User: The target is an Rrf2 family transcriptional regulator from Chloroflexota.

Target sequence: MHVPIKVDYGVRALIDLAMYGEDGRFVRAADTSRRAVIPQPYLAQVFHTMRKSGLVNSTRGPGGGHSLAMPADQIRLSKVVDCLDSSENLMECLDNTSFCVHCPDCAQREVWRSIEDAVFGILDSITIDQLVKETKAKKDLTLFKSEISLSI

Starting binder: DEEYEISEEELEEIMEELLEYVDESDDADEGMDVAFDLFEAANYGDERKVRRLARKLYRLVEKVERKARRQQ

Structure prediction before any mutation:
């Protein structure tokens, strides 16, 4: 199991919008690209997809950019994955009718379903706001370490 | 011979071109999705999928460019 690149980029972008787009201020895509280390064409497509799904607002022109379309505490990782993971890599083995027909052992199928349920349960329990709070806490610790160094 | 390999730089250039048309062309919108899927397939080493997606991408780019010329 691996995190699709599109999902990784989407989560990075949403965290960036939450951190730098306070009060609904639009964040320039070039700034998100630089901070989140996402090549601009891929970021543009991620924003485009998320705009179509209602996660992001976008405005063109000078002073334009992107912002969250809803509060960060309402954006669950399960929704981000549903929005960006078109390949269904996580679920292919359970959604494959041929696999289900040729799987004689209900115990094996139950194991894979339990894993699937656990993964989605975790994704449903985590919001972009929680990730932002953890990111800010790590930055505060880094600043604290820098202040200690300067005092010496 | 059909060339189905595409460099990362070429892919980014194609995506930049398609971005000019995503709001007015369904083919450009689909092309951006295909380009990203190609990028992912390349990173996972899925050569068969890369070749299939590259062929589809080039067809979509040609459609976008042809439509753009007609609207001049």
């Amino acid at each position: 199991m691996h995190v699709p690149i599109k999902v990784d980029y989407g989560v990075r972008a949403l965290i960036d919008l939450a951190m730098y787009g306070e009060d609904g201020r639009f964040v320039r895509a070039a700034d998100t690209s630089r901070r989140a280390v996402i090549p601009q064409p891929y970021l543009a497509q991620v924003f485009h997809t998320m705009r179509k799904s209602g996660l992001v607002n976008s405005t063109r022109g000078p002073g334009g950019g992107h912002s969250l379309a809803m509060p960060a505490d309402q954006i669950r990782l399960s929704k981000v994955v549903d929005c960006l993971d078109s390949s269904e890599n996580l679920m292919e083995c359970l959604d494959n009718t041929s696999f289900c027909v040729h799987c004689p052992d209900c115990a094996q199928r139950e194991v894979w379903r339990s894993i699937e349920d656990a993964v989605f349960g975790i994704l449903d329990s985590i919001t972009i706001d929680q990730l932002v709070k953890e990111t800010k806490a790590k930055k505060d610790l880094t600043l604290f370490k820098s202040e200690i160094s300067l005092s010496i | 011979d059909e060339e189905y390999e595409i460099s990362e730089e070429e892919l980014e250039e194609i995506m930049e071109e398609l971005l000019e048309y995503v709001d007015e062309s369904d083919d450009a919108d689909e092309g951006m999705d295909v380009a990203f899927d190609l990028f992912e397939a390349a990173n996972y080493g899925d050569e068969r999928k890369v070749r299939r997606l590259a062929r589809k991408l080039y067809r979509l780019v040609e459609k976008v460019e042809r439509k753009a010329r007609r609207q001049q």

Every structure and binding effect discussed here is computed, not measured.

What does Phe39Ile do to the binder?

Advisor: Phe39, in binder helix 2, rests against target Ile5, Tyr9 and Tyr42. The change is predicted to be harmful. No reliable binding pose emerges, perhaps because isoleucine cannot span those residues as a flat ring does.

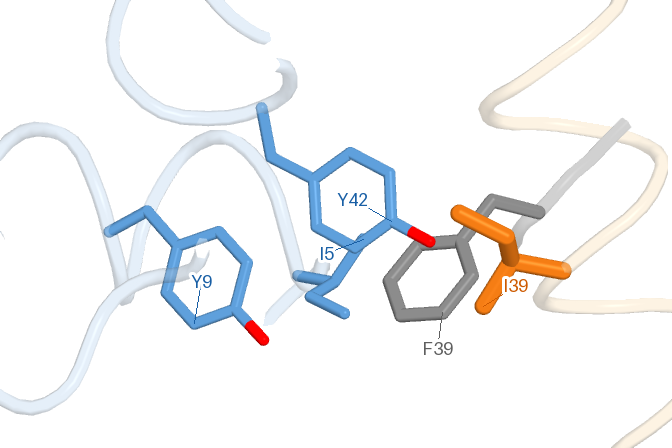
Phe39Ile beside target Ile5, Tyr9 and Tyr42, with the old side chain gray, the new one orange and target residues blue. Dashes in these pictures mark polar contacts in a single prediction; some don't hold up in repeat predictions, and the text doesn't count them.

User: And Glu12Asn?

Advisor: Glu12, in helix 1, lies against target Pro41 and Tyr42. Predicted affinity is lower, and the binder's placement becomes uncertain. Asparagine may be too short to cover those rings.

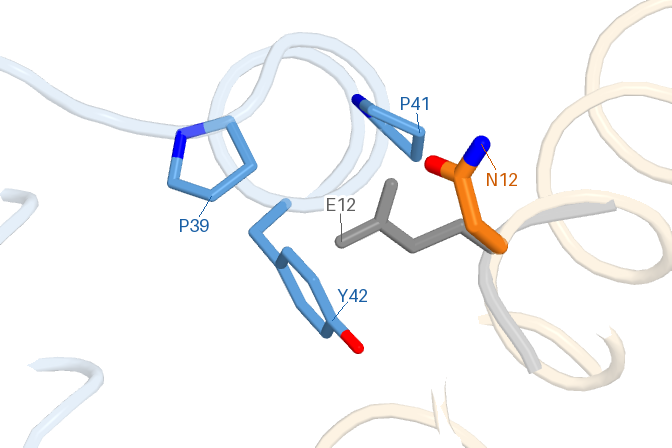
Glu12Asn, overlaid on the earlier pose, near target Pro39, Pro41 and Tyr42.

User: What about Glu40Asp?

Advisor: Glu40, in helix 2, touches target Ile5 and hydrogen-bonds to the backbone of Ile5 and Lys6. The change is computed to be favorable and enters the baseline. Aspartate keeps both Ile5 contacts and trades the Lys6 bond for one to target His2, while binder Asp29 gains a bond to target Gln45. The shorter acid probably fits better against the start of this target helix.

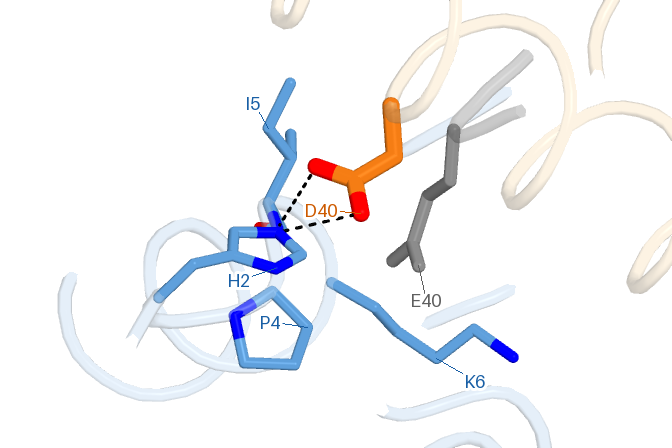
Glu40Asp with target His2, Pro4, Ile5 and Lys6.

User: How does Glu16Asp fare?

Advisor: Glu16, in helix 1, leans on target Pro41. This design is inferior to the baseline by the score. Aspartate only grazes the proline, suggesting that glutamate's extra carbon supplies useful packing.

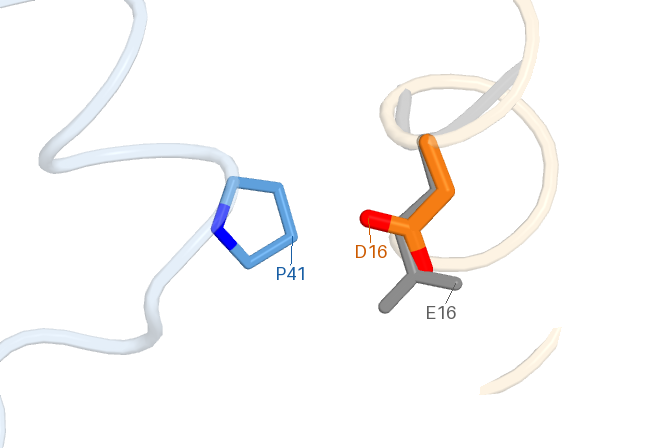
Glu16Asp beside target Pro41.

User: What happens with Glu12Arg + Leu19Met + Asp23Glu + Arg52Glu?

Advisor: In helix 1, Glu12 touches target Tyr42, and Leu19 touches target Pro41 and Ala44. Loop residue Asp23 forms salt bridges with target Arg51 and Arg60, while Arg52, in helix 3, has no stable contact. Predicted affinity is much lower. Arg12 only brushes Pro41, Met19 meets target Ala44 and Gln45, Glu23 keeps just the Arg51 bridge, and Glu52 stays unengaged. Poorer packing and the lost bridge may both contribute, but no single change can be blamed.

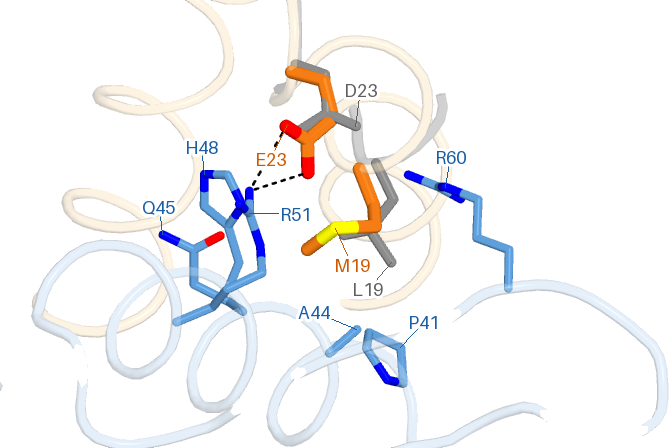
Leu19Met + Asp23Glu with target Pro41, Ala44, Gln45, His48, Arg51 and Arg60.

User: And Arg52Asn?

Advisor: Binder Arg52 has no lasting partner on the target. The change is predicted to be harmless, with no gain, so the baseline keeps arginine. Asparagine has no partner either, which probably explains the tie.

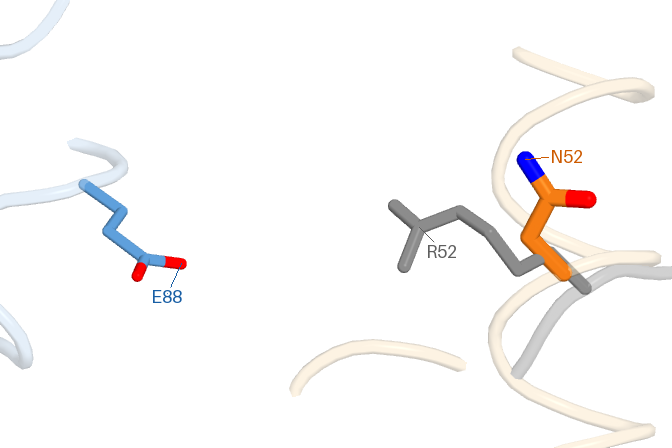
Arg52Asn with target Glu88.

User: What does Asp40Ala do?

Advisor: Asp40 bonds to target His2 and the Ile5 backbone, and also nestles against Ile5. The change is computed to be strongly unfavorable. Alanine hardly reaches Ile5. Elsewhere, binder Leu19 leaves target Pro41, binder Leu11 meets target Tyr42, and binder Asp29 switches from target Gln45 to His48. Losing the carboxylate's hydrogen bonds is the likely cost.

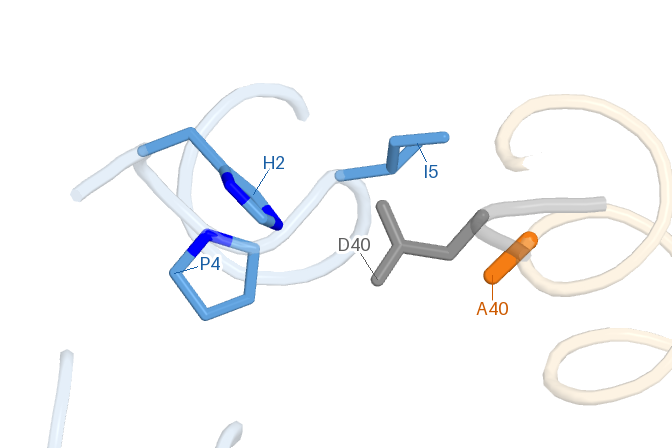
Asp40Ala with target His2, Pro4 and Ile5.

User: How about Leu53Asn?

Advisor: Leu53, in helix 3, makes no consistent target contact. Predicted affinity is about the same, and leucine stays. Asparagine also remains unengaged, so this position seems to matter little to the interface.

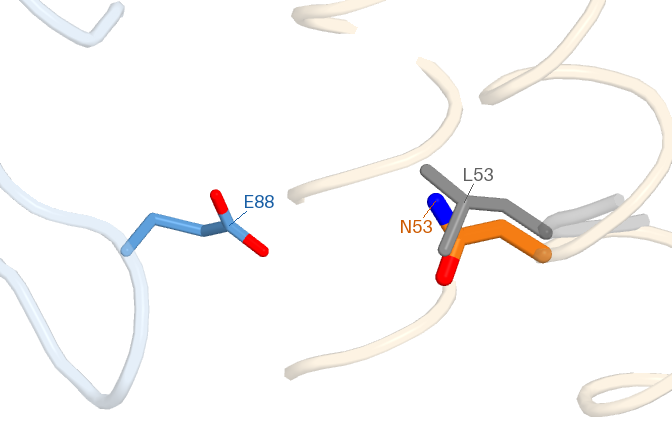
Leu53Asn with target Glu88.

User: And Asp40Asn?

Advisor: This replaces the acid that holds target His2 and Ile5 with an amide of similar size. The design is far inferior by the score and finds no dependable pose. Since alanine is also costly, negative charge probably matters here. It would suit the exposed backbone NH groups at the start of a helix.

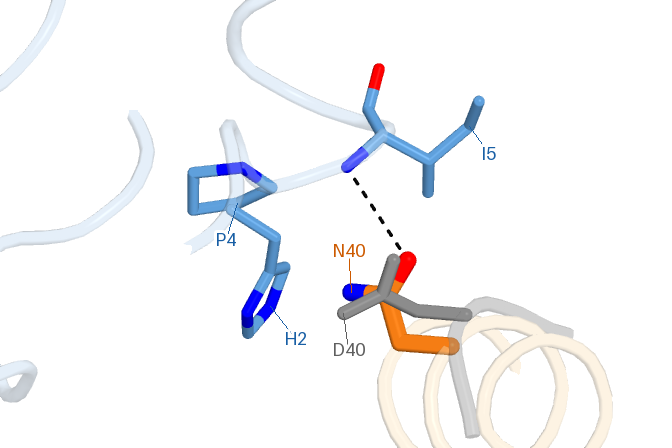
Asp40Asn with target His2, Pro4 and Ile5.

User: What comes of Asp37Tyr?

Advisor: Asp37, in helix 2, pairs with target Lys6 in the starting design but has no steady partner in the baseline. The change is predicted to be harmful. Tyrosine gains contact with target Glu88, so the contacts do not explain the decline.

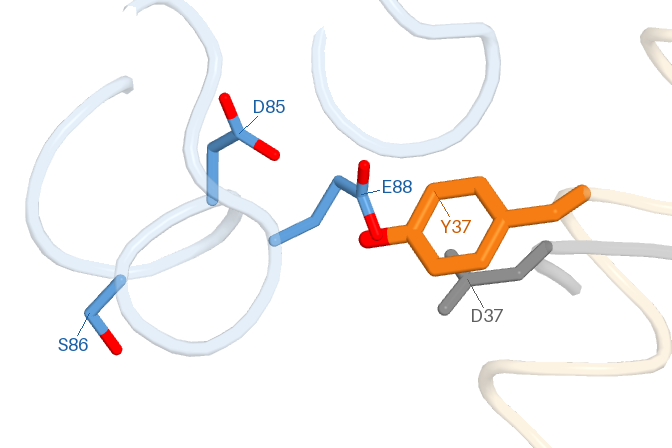
Asp37Tyr near target Asp85, Ser86 and Glu88.

User: What about Leu19Thr?

Advisor: Leu19 covers target Pro41 and Ala44. Predicted affinity is lower with threonine, which only skims Ala44. Lost packing may be the cost in this setting, or a beta-branched residue may suit the helix poorly.

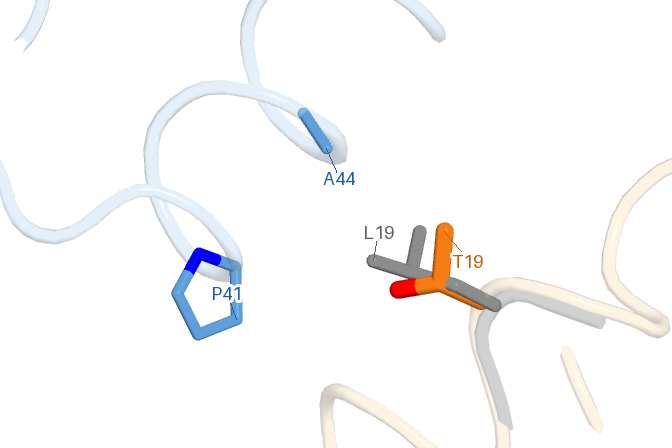
Leu19Thr beside target Pro41 and Ala44.

User: And Met32Ala?

Advisor: Met32, in helix 2, sits against target Gln45. The change is predicted to be helpful and joins Glu40Asp in the baseline. Alanine still touches Gln45, and binder Leu19 now reaches it too. A small side chain may let the helices settle together more comfortably.

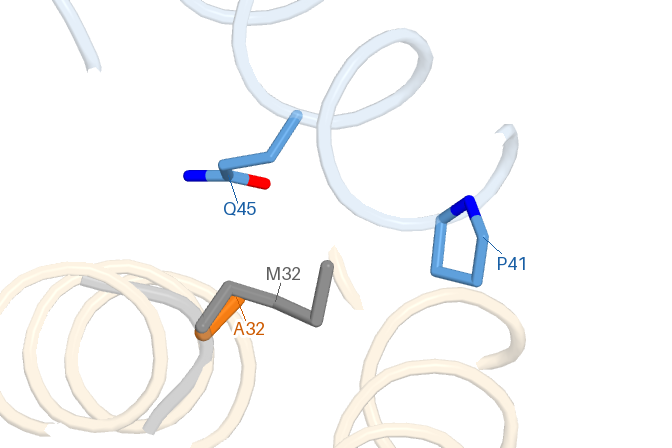
Met32Ala with target Pro41 and Gln45.

User: How does Met15Leu compare?

Advisor: Met15, in helix 1, contacts target Pro41 and Tyr42. The design is level with the baseline by the score and is not carried forward. Leucine keeps both contacts, although binder Asp29 and Ala32 lose theirs with target Gln45. Either hydrophobic side chain seems adequate.

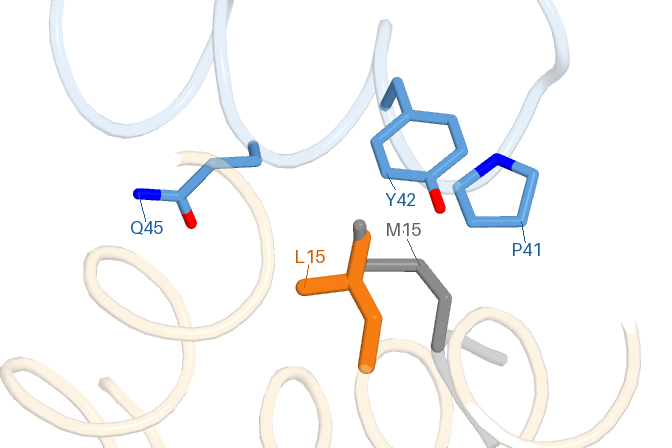
Met15Leu with target Pro41, Tyr42 and Gln45.

User: What does Glu20Arg do?

Advisor: Glu20, in helix 1, has no regular target contact. The change is computed to be unfavorable. Arginine makes none either, but binder Asp23 loses target Arg60, and binder Asp29 and Ala32 lose target Gln45. The effect appears indirect, and its cause is unclear.

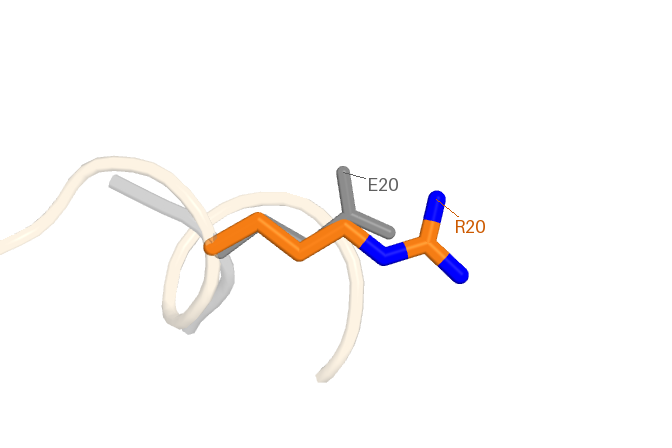
Glu20Arg, with no target residue close enough to draw.

User: And Leu11Ala?

Advisor: Leu11, in helix 1, only brushes target Tyr42. Predicted affinity is lower. Alanine loses that touch, while binder Glu12 gains target Pro41. Such small shifts explain little, though leucine may help support the binder's own fold.

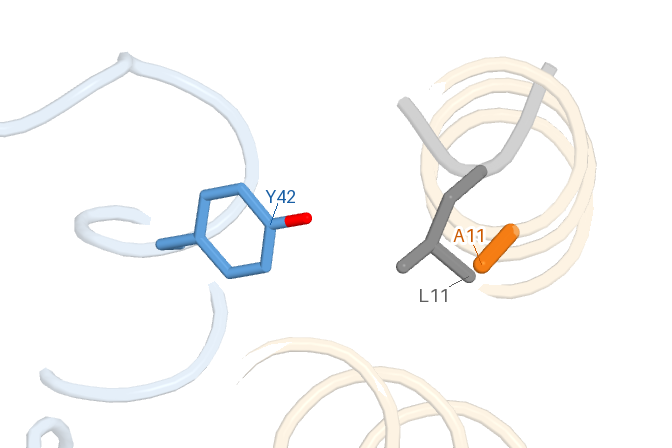
Leu11Ala near target Tyr42.

User: What about Leu19Phe + Val22Thr + Ala32Tyr + Tyr44Asp?

Advisor: Leu19 touches target Pro41, Ala44 and Gln45, and loop residue Val22 touches target His48. In helix 2, Ala32 meets Gln45 and Tyr44 meets target His2. The combination is predicted to be very harmful, and no trustworthy pose remains. The new rings may crowd Gln45, but their effect cannot be separated from the other changes.

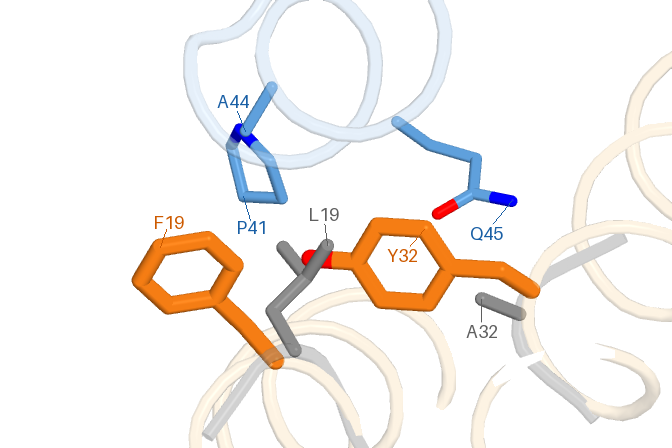
Leu19Phe + Ala32Tyr, overlaid on the earlier pose, with target Pro41, Ala44 and Gln45.

User: And Glu12Arg + Leu19Ala + Asp29Val + Phe36Trp?

Advisor: Glu12 touches target Tyr42, and Leu19 covers target Pro41, Ala44 and Gln45. In helix 2, Asp29 bonds to Gln45 and pairs with target Lys52, while Phe36 sits among target Ile5, Lys6, Tyr9, Tyr42, Gln45 and Val46. This design is far inferior by the score and cannot be placed reliably. Tryptophan may overfill the pocket, and valine cannot make aspartate's polar bonds, but neither change is tested alone.

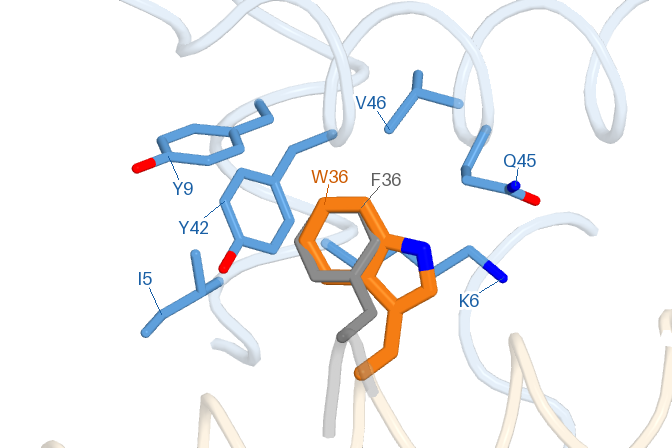
Phe36Trp among target Ile5, Lys6, Tyr9, Tyr42, Gln45 and Val46.

User: What about Leu19Gly + Glu20Arg + Asp33Asn + Asn43His?

Advisor: Leu19 again covers target Pro41, Ala44 and Gln45, and Glu20 has no partner. In helix 2, Asp33 forms a salt bridge with target Lys6 and bonds to Gln45, while Asn43 touches target Ile5. Predicted affinity is higher, and all four changes enter the baseline. Asn33 hydrogen-bonds to both Lys6 and Gln45, and His43 rests on Ile5. Gly19 and Arg20 make no stable contact, and binder Asp37 loses its intermittent bridge to Lys6. Since Glu20Arg alone is computed to be unfavorable, the other changes probably compensate, though none can be singled out.

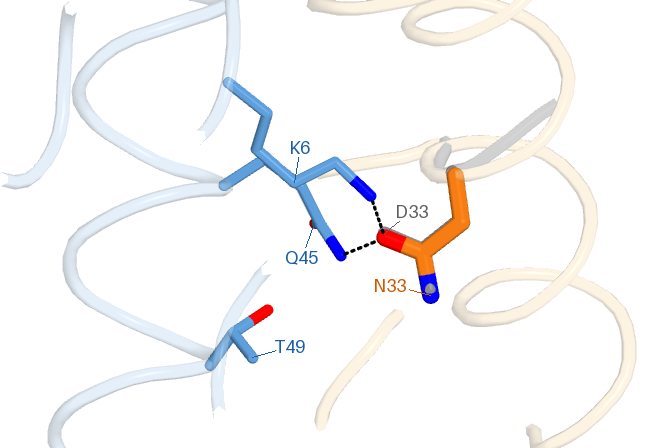
Asp33Asn with target Lys6, Gln45 and Thr49.

User: How does Glu16Arg + Val22Ala + Ala32Phe + His43Met fare?

Advisor: The old residues touch target Pro41, His48, Gln45 and Ile5, respectively. The set is computed to be strongly unfavorable. Arg16 and Phe32 keep their partners, but Ala22 loses His48 and Met43 scarcely reaches Ile5. Binder Asp29 loses target Gln45 and Lys52, and binder Asp23 moves from target Arg51 to Lys52. Binder Leu11 and Glu12 pick up target Tyr42 and Pro39. Bulk at position 32 may shift the binder, although any of the four changes could contribute.

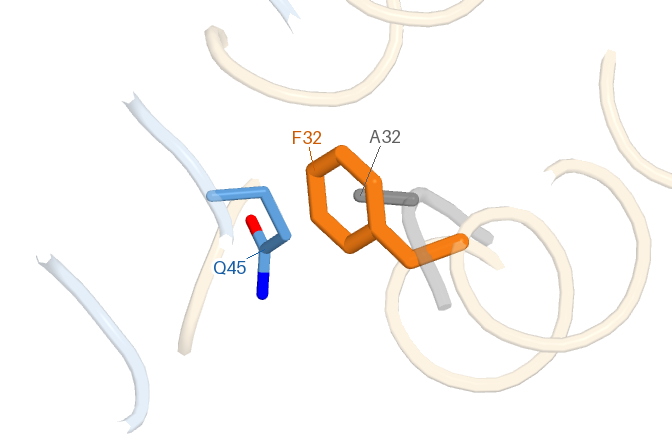
Ala32Phe beside target Gln45.

User: Which design is best overall?

Advisor: It carries Leu19Gly + Glu20Arg + Met32Ala + Asp33Asn + Glu40Asp + Asn43His. Its predicted affinity is much higher than the starting binder's, and its interface is modelled with confidence.

Final sequence: DEEYEISEEELEEIMEELGRYVDESDDADEGANVAFDLFDAAHYGDERKVRRLARKLYRLVEKVERKARRQQ

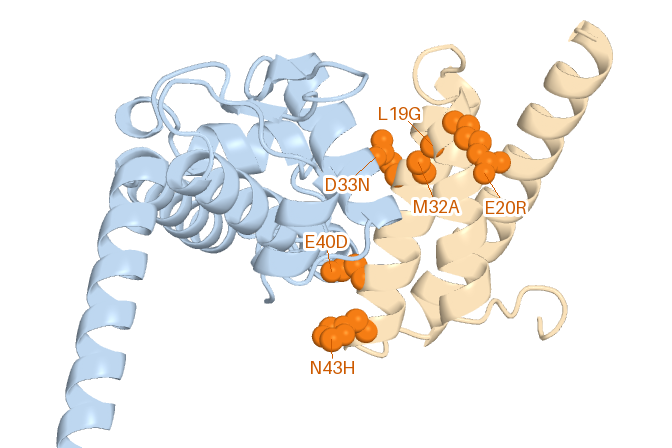
The whole final complex, with the target pale blue, the binder pale orange and side chains that differ from the start as orange spheres.

User: What does this target want from a binder?

Advisor: The predictions favor an aromatic center on binder helix 2, with Phe36 and Phe39 against target Ile5, Tyr9 and Tyr42. Beside it, they favor a short acid at position 40, bonding to target His2 and the Ile5 backbone, while binder His43 and Tyr44 cover the same two residues. Around target Gln45, they favor a small residue at 32, with hydrogen-bonding side chains at 29 and 33.

On helix 1, the preferred cover for target Pro41 and Tyr42 comes from glutamates at 12 and 16 and methionine or leucine at 15, with Leu11 retained. At the edge, binder Val22 meets target His48, and the acids at 23 and 29 pair with target Arg51 and Lys52. Binder positions 52 and 53 each tolerate asparagine.

The predictions argue against removing the charge at 40 or the ring at 39, shortening 11, 12 or 16, and introducing Thr19, Tyr37 or Arg20 alone. Rings at 32 and tryptophan at 36 also look risky, though that evidence comes only from combined changes.